# Designing a nanobody against the nucleoside triphosphatase NudI

Target, NudI from Pseudomonadota: MRQRTIVCPVIQNQGEYLLCKMADDRGVFPGQWALSGGGMEAGETMEEALRREIREELGDALEITDVKPWAFRDDVRVKTYADGTIEQIYMIYLIFDCVSANRDVTFNEEFQAIAWVKPEALAGMDLNVATRETFRQKGLL

Starting nanobody, numbered sequentially along its chain: QVQLQESGGGLVQPGGSLRLSCAASGSDLSRYDGGWYRQPPGKQREWVATIDTDGTAYYADSVKGRFAISRDNAKNTVYLQMNDLKPEDTAVYYCNAETYSTISWGQGTQVTVSS

Predicted complex (target, then binder):
Amino acid sequence: MRQRTIVCPVIQNQGEYLLCKMADDRGVFPGQWALSGGGMEAGETMEEALRREIREELGDALEITDVKPWAFRDDVRVKTYADGTIEQIYMIYLIFDCVSANRDVTFNEEFQAIAWVKPEALAGMDLNVATRETFRQKGLL
Amino acid sequence: QVQLQESGGGLVQPGGSLRLSCAASGSDLSRYDGGWYRQPPGKQREWVATIDTDGTAYYADSVKGRFAISRDNAKNTVYLQMNDLKPEDTAVYYCNAETYSTISWGQGTQVTVSS
């Protein structure tokens, strides 16, 4: 079973959280709202991977001024291919609290929209399970 | 691996009520978040409600106060109580069961609200 390590920034600015709506043709949970994030590459530290993923997905203008490890989780992802073949992938999620100095996002093709969301509005959004669980563990859901 | 079957759809007049059931087999539903989605005629599927493993419920604004999602883990079933139904609620309703890495869908049940 192959293994992937995912770095996941929970980005906050002025008490609101950055959420990204997955493009309809992308990912396991198309059209749901999610935290940004992506795979670590060989030779990176966790913070190097996190800042690279933020630049790639959210653009160079978003200024991250604080990064703190917060939590980790694991899970087994089941990927089903068009021919019916099933692959199991061991996933490790490394979750960071992040603060931005601004809201200047230029999101990439992974997403169709972004929003800065007040904590009290999270419950009315179609969050994917991982994102909903992260906010539940933070006491915000 | 979890298999889901919806029931309880039908024809109802505006202002009426229906209760949808989503029965699971092949796995214990208690470790899944349960959800209801709907697809109105000619439109994309839209989220209606979610109930997490702790029993906390979340609703789209369009149904809040009229619909109630619940779960009965002993019966391996998720429910959607729909009250004060409107013509805009006409859709095929799908349940899902979701973990971090897996989403399973039912086949759908038709709800039609017409005078």

All structures and binding outcomes here come from computational prediction, not measurement.

## Step 1. Thr99 to Trp

Our calculations indicate that changing the binder's Thr99 to Trp disfavors complex formation. This CDR3 threonine only grazes the target's Phe29 and Val129. The variant has no reliable pose, perhaps because the bulky indole is hard to accommodate.

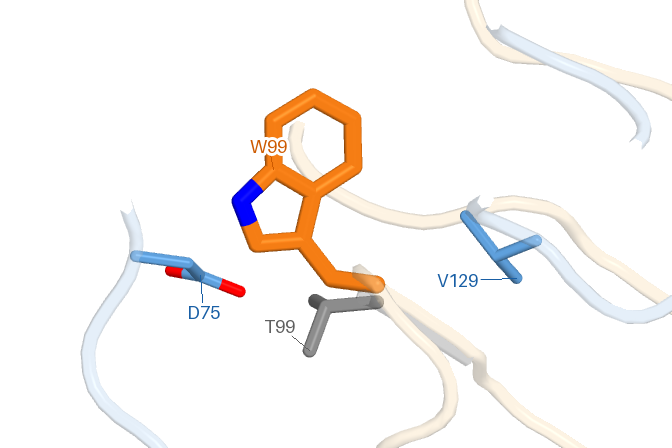
Thr99 to Trp, overlaid on the earlier pose near target Asp75 and Val129, with the old side chain gray, the new one orange and target residues blue. The close-ups each come from a single predicted structure, whose polar contacts are dashed; the text counts only contacts that most of the models share.

## Step 2. Tyr100 to Glu

For the Tyr100 to Glu variant, predicted binding deteriorates. In CDR3, the tyrosine hydrogen-bonds to the target's Arg73 and packs against Asp75, Tyr93, Val129 and Ala130. The variant cannot be placed confidently; a carboxylate probably suits neither these nonpolar neighbors nor the acidic Asp75.

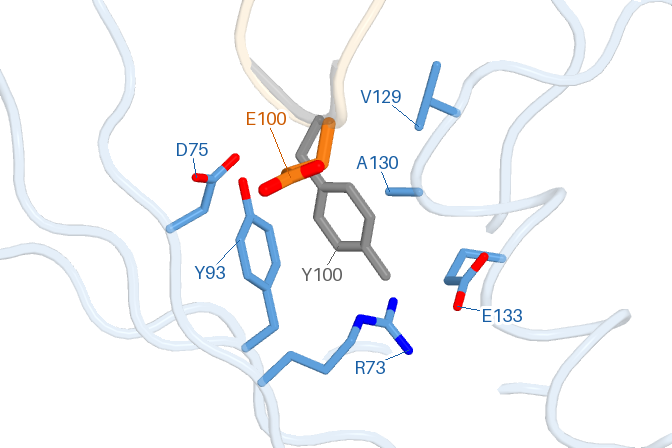
Tyr100 to Glu, overlaid on the earlier pose, with target Arg73, Asp75, Tyr93 and Val129.

## Step 3. Glu98 to Leu

Compared with the best design so far, Glu98 to Leu is computed to be negative for binding. The CDR3 glutamate rests against the target's Phe29 and Val129. Leucine might seem a natural partner for them, yet its complex is uncertain, suggesting that this position needs a polar tip.

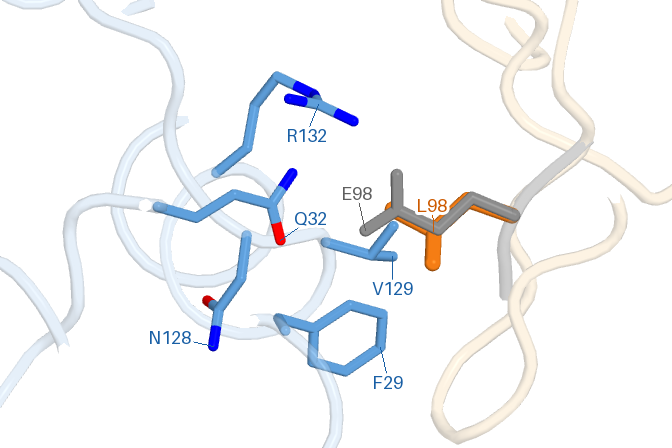
Glu98 to Leu, overlaid on the earlier pose, with target Phe29, Gln32 and Val129.

## Step 4. Thr99 to Asn

Should Thr99 become Asn, recognition of the target is expected to continue about unaltered. Both small polar residues merely brush the target's Phe29 and Val129, so little is gained or lost. Thr99 stays.

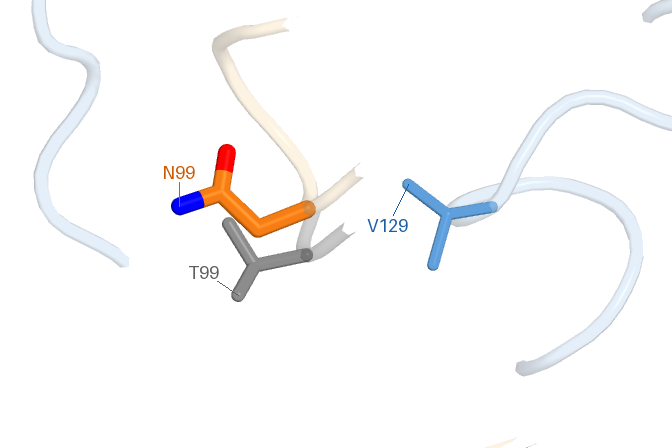
Thr99 to Asn beside target Val129.

## Step 5. Thr50 to Met and Thr102 to Asn

Introducing Thr50 to Met and Thr102 to Asn lowers the binder's predicted affinity. Thr50, in CDR2, lightly touches the target's Arg132, and Thr102, in CDR3, skims Phe29 and Val78. Such faint contacts do not explain why the pose becomes unreliable, and either change could be responsible.

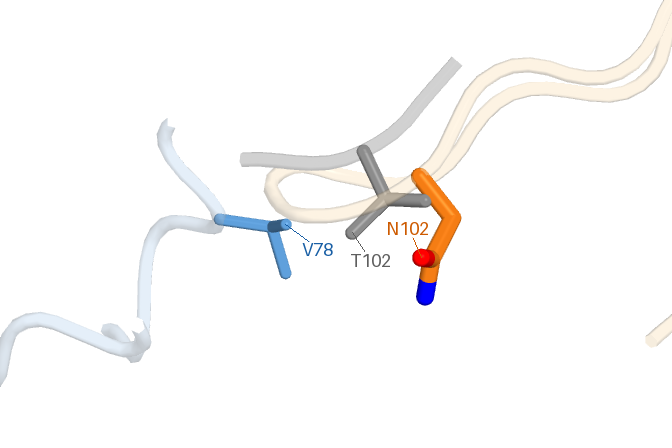
Thr102 to Asn beside target Val78.

## Step 6. Thr99 to Tyr

The calculations find Thr99 to Tyr roughly neutral toward complex formation. Tyrosine adds a hydrogen bond to the target's Asp75. However, the binder's Glu98 loses its packing on Phe29, and its Tyr100 loses both the bond to Arg73 and the contact with Val129. Gain and losses appear to cancel, and the starting design is retained.

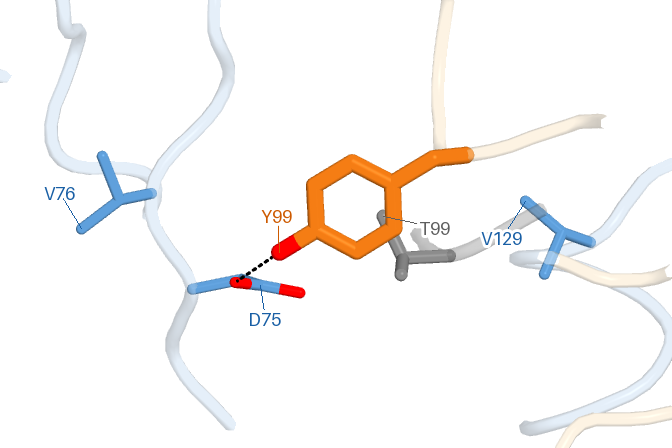
Thr99 to Tyr with target Asp75, Val76 and Val129.

## Step 7. Asp33 to Asn and Tyr58 to Ala

With Asp33 changed to Asn and Tyr58 to Ala, modelled binding weakens. Asp33, in CDR1, forms a salt bridge with the target's Arg132, while Tyr58, in CDR2, packs against that arginine, Ala123 and Leu141. Removing both charge and ring leaves no dependable pose, though their separate costs are unknown.

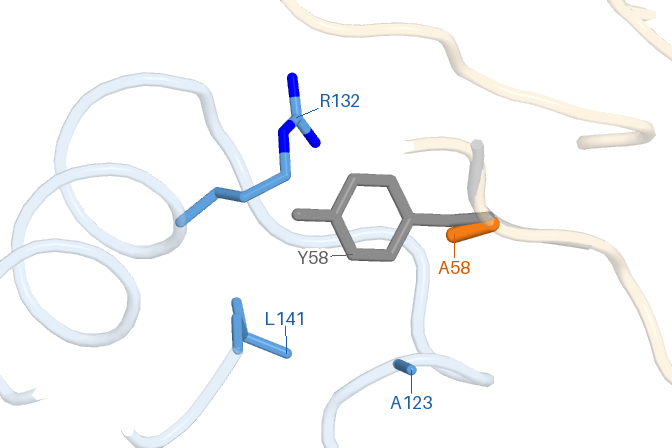
Tyr58 to Ala, overlaid on the earlier pose, with target Ala123, Arg132 and Leu141.

## Step 8. Asp54 to Tyr and Tyr100 to Met

Taken together, Asp54 to Tyr and Tyr100 to Met are computed to be strongly positive for binding. In CDR2, Asp54 forms a salt bridge with the target's helical Arg136; tyrosine instead hydrogen-bonds to that arginine and packs against it. Met100 gives up the target's Arg73 and Tyr93 but still lies against Asp75, Val129 and Ala130.

An aromatic ring can cover an arginine's flat guanidinium group, and flexible methionine can adapt to a largely nonpolar patch, so either change may contribute. Both are carried forward in what is now the best design so far.

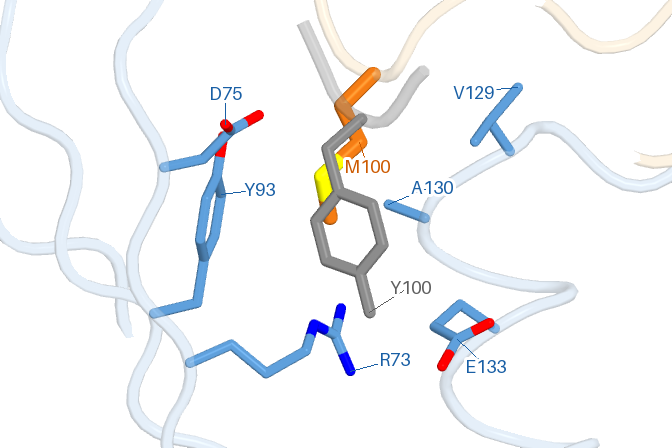
Tyr100 to Met with target Arg73, Asp75, Tyr93, Val129 and Ala130.

## Step 9. Tyr54 to Phe

Should Tyr54 become Phe, recognition is predicted to deteriorate sharply. Phenylalanine keeps the ring but lacks the hydroxyl, and no convincing complex emerges. The hydrogen bond to the target's Arg136 therefore seems important, and packing alone insufficient.

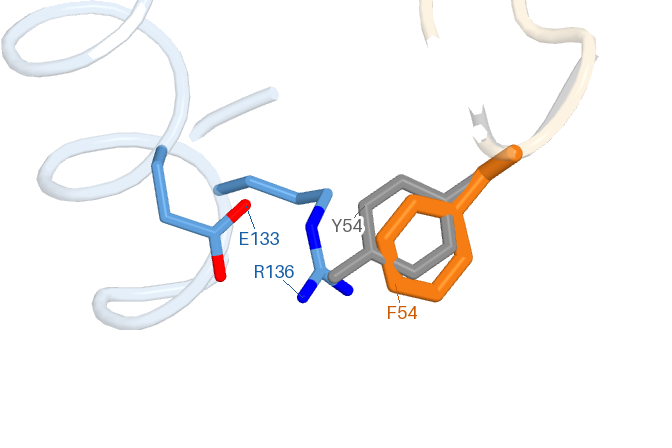
Tyr54 to Phe, overlaid on the earlier pose, with target Glu133 and Arg136.

## Step 10. Thr99 to Val

Introducing Thr99 to Val greatly lowers predicted affinity. Valine nearly matches threonine in shape, with a methyl replacing the hydroxyl, yet the binder's placement becomes uncertain. Threonine's marginal contacts with the target's Phe29 and Val129 do not account for this.

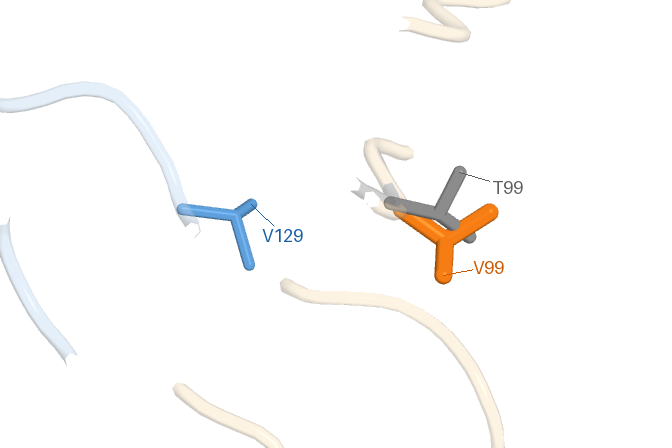
Thr99 to Val, overlaid on the earlier pose, beside target Val129.

## Step 11. Thr50 to Pro

Our calculations indicate that Thr50 to Pro strongly disfavors complex formation. In the best design so far, Thr50 packs against the target's Arg132. Proline restricts the backbone and removes its amide hydrogen, so local distortion may explain why no trustworthy pose is found.

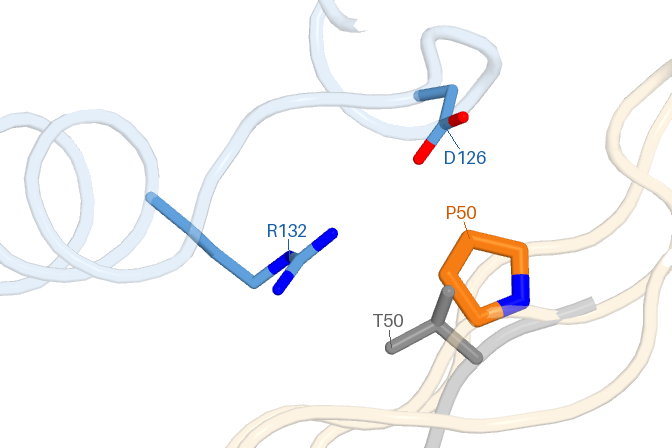
Thr50 to Pro, overlaid on the earlier pose, with target Asp126 and Arg132.

## Step 12. Tyr58 to Asp

For the Tyr58 to Asp variant, predicted binding falls steeply, and the pose is unresolved. Aspartate could in principle pair with the target's Arg132, but it is probably too short and polar to replace a ring that also covers Ala123 and Leu141.

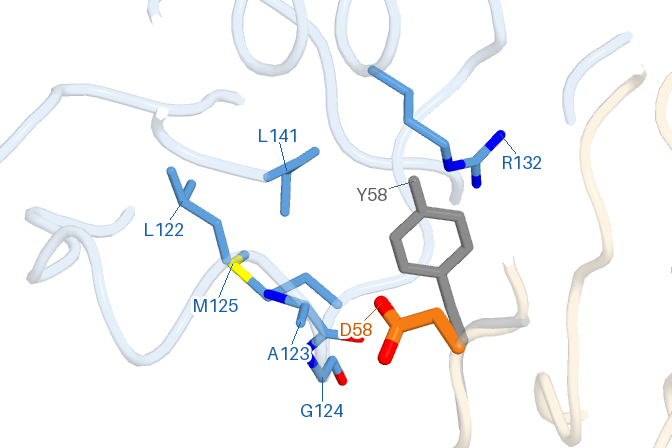
Tyr58 to Asp, overlaid on the earlier pose, with target Ala123, Arg132 and Leu141.

## Step 13. Asp33 to Ser and Tyr58 to Arg

Against the best design so far, Asp33 to Ser with Tyr58 to Arg is computed to be strongly negative for binding. Asp33 here packs on the target's Val129 besides pairing with Arg132. The changes remove that acid and replace the Tyr58 ring with a positive charge near Arg132. Either could underlie the lack of a confident pose.

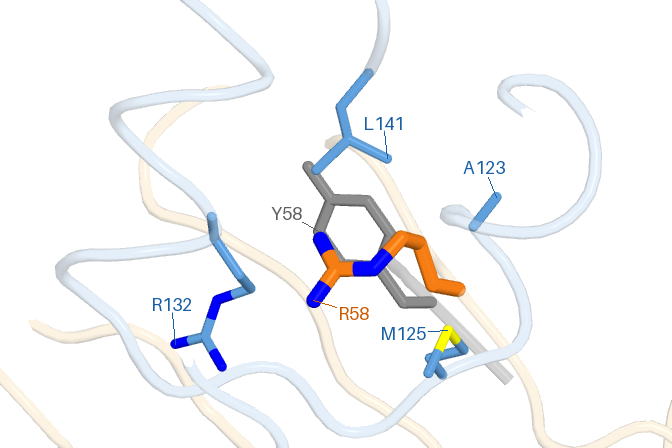
Tyr58 to Arg with target Ala123, Met125, Arg132 and Leu141.

## Step 14. Tyr58 to Asp and Met100 to Val

Should Tyr58 become Asp and Met100 become Val, recognition is expected to decline severely. No reliable complex is obtained. Valine may be too short for methionine's contacts with the target's Asp75, Val129 and Ala130, but Asp58 alone already brings a large predicted loss, so valine's effect is unknown.

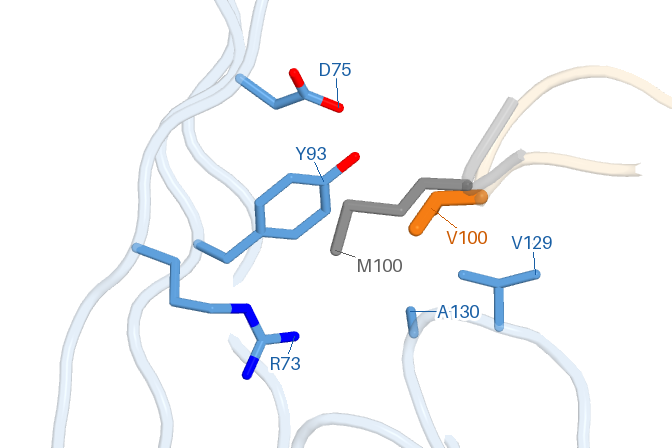
Met100 to Val, overlaid on the earlier pose, with target Asp75, Val129 and Ala130.

## Step 15. Glu98 to Gln

Introducing Glu98 to Gln greatly raises predicted affinity. By this stage, the glutamate packs on the target's Phe29 and Val129 and hydrogen-bonds to Gln32 and the Val129 backbone. Glutamine keeps only the bond to Gln32, so extra contacts cannot explain the gain.

A plausible reason is that the neutral amide avoids the cost of burying a charge while still forming a hydrogen bond, which the leucine of step 3 cannot do. Gln98 joins Tyr54 and Met100 in the best design so far.

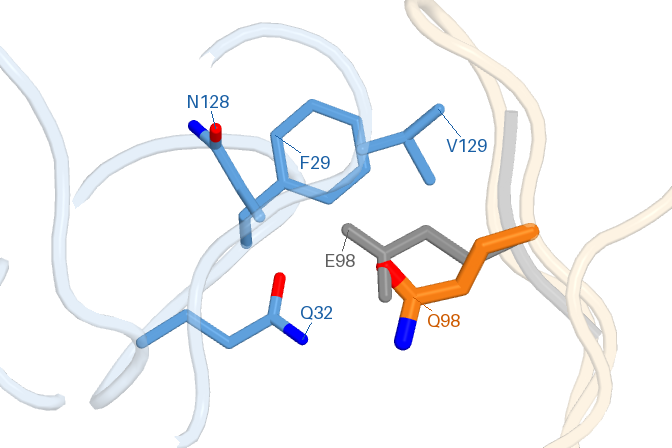
Glu98 to Gln with target Phe29, Gln32, Asn128 and Val129.

## Step 16. Tyr58 to Thr and Ile103 to Thr

The calculations show Tyr58 to Thr with Ile103 to Thr strongly disfavoring complex formation. Thr58 still packs on the target's Ala123 and hydrogen-bonds to Arg132, but loses Leu141. In CDR3, position 103 trades packing on the target's Val28 and Phe29 for a hydrogen bond to the Val28 backbone. The binder's Tyr59 also gains a main-chain bond with Ala123. Together, these new bonds apparently cannot repay the lost packing.

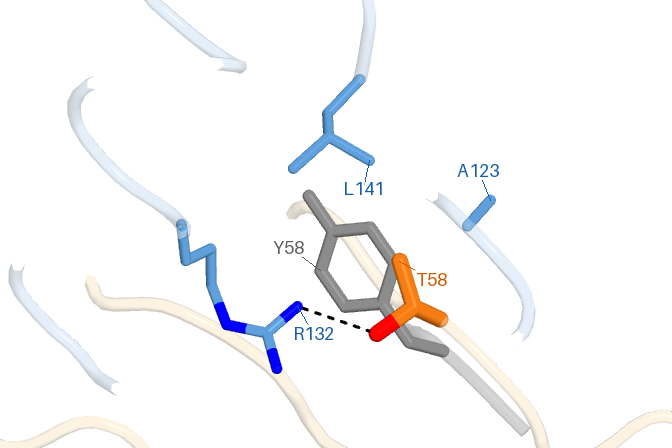
Tyr58 to Thr with target Ala123, Arg132 and Leu141.

## Step 17. Thr99 to His

For the Thr99 to His variant, modelled binding worsens. Histidine only grazes the target's Phe29 and Val129, as threonine does, along with Asp75. Meanwhile the binder's Met100 loses its packing on Val129. As in step 6, a ring at position 99 seems to unsettle its neighbor.

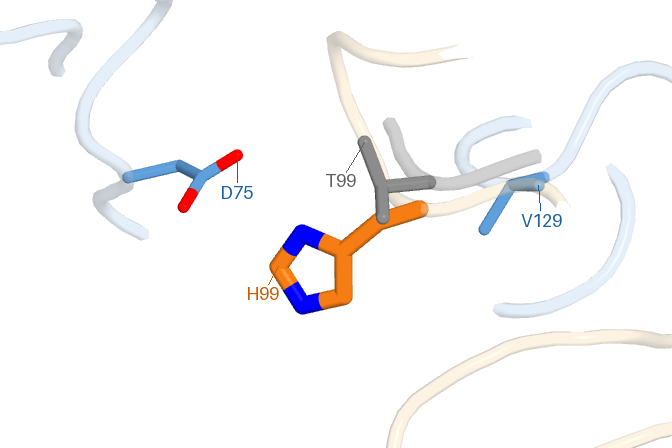
Thr99 to His with target Asp75 and Val129.

## Step 18. Tyr54 to Arg and Thr99 to Leu

Relative to the best design so far, Tyr54 to Arg with Thr99 to Leu is computed to be strongly negative for binding. Arginine replaces the partner of the target's Arg136 with a like charge, while leucine removes a hydroxyl from a position that hardly meets the target. The pose is uncertain, and the two effects cannot be separated.

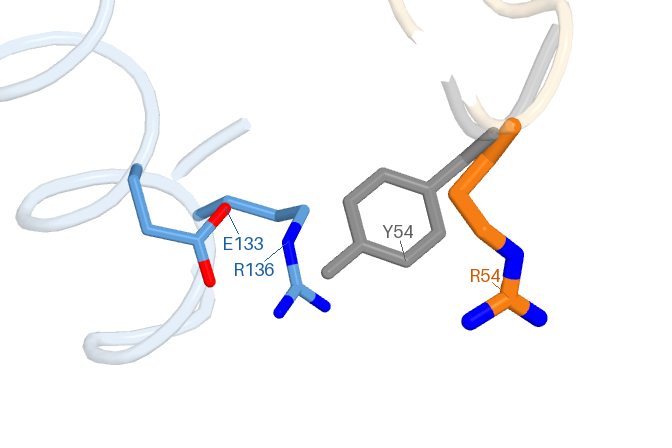
Tyr54 to Arg, overlaid on the earlier pose, with target Glu133 and Arg136.

## The resulting design

The best design overall carries Asp54 to Tyr, Glu98 to Gln and Tyr100 to Met. It is predicted to bind far better than the starting nanobody, with a confidently modelled interface.

Its sequence: QVQLQESGGGLVQPGGSLRLSCAASGSDLSRYDGGWYRQPPGKQREWVATIDTYGTAYYADSVKGRFAISRDNAKNTVYLQMNDLKPEDTAVYYCNAQTMSTISWGQGTQVTVSS

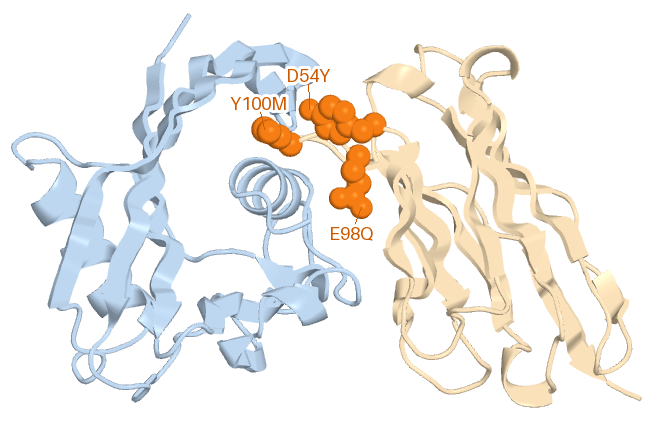
The whole final complex, with the target pale blue, the binder pale orange and the side chains that differ from the start as orange spheres.

## What this target wants from a binder

The predictions favor covering the target's helix from Val129 to Arg136 and its neighboring loops. Binder position 54 favors tyrosine, with both ring and hydroxyl for Arg136. Position 58 favors tyrosine too, spanning Ala123, Arg132 and Leu141. Position 98 favors a neutral amide facing Gln32. Methionine at 100 suits Val129, Ala130 and Glu133, although its benefit is never isolated.

Supporting contacts come from the binder's framework, with Tyr37 hydrogen-bonding to the target's Gln32 and Asp126, and Trp47 lying against Gly124 to Asp126. Elsewhere, the binder's Thr50 packs on Arg132, Ser101 on Arg77, and Ile103 on Val28 and Phe29. Its Asp33 ends up against Val129, without the earlier salt bridge.

The predictions argue against phenylalanine at 54, aspartate at 58, leucine at 98, glutamate at 100 and proline at 50. Arginine near the target's arginines is also suspect, though tested only in paired changes. Position 99 is best left as threonine: it makes little contact, yet no replacement tried improves predicted binding.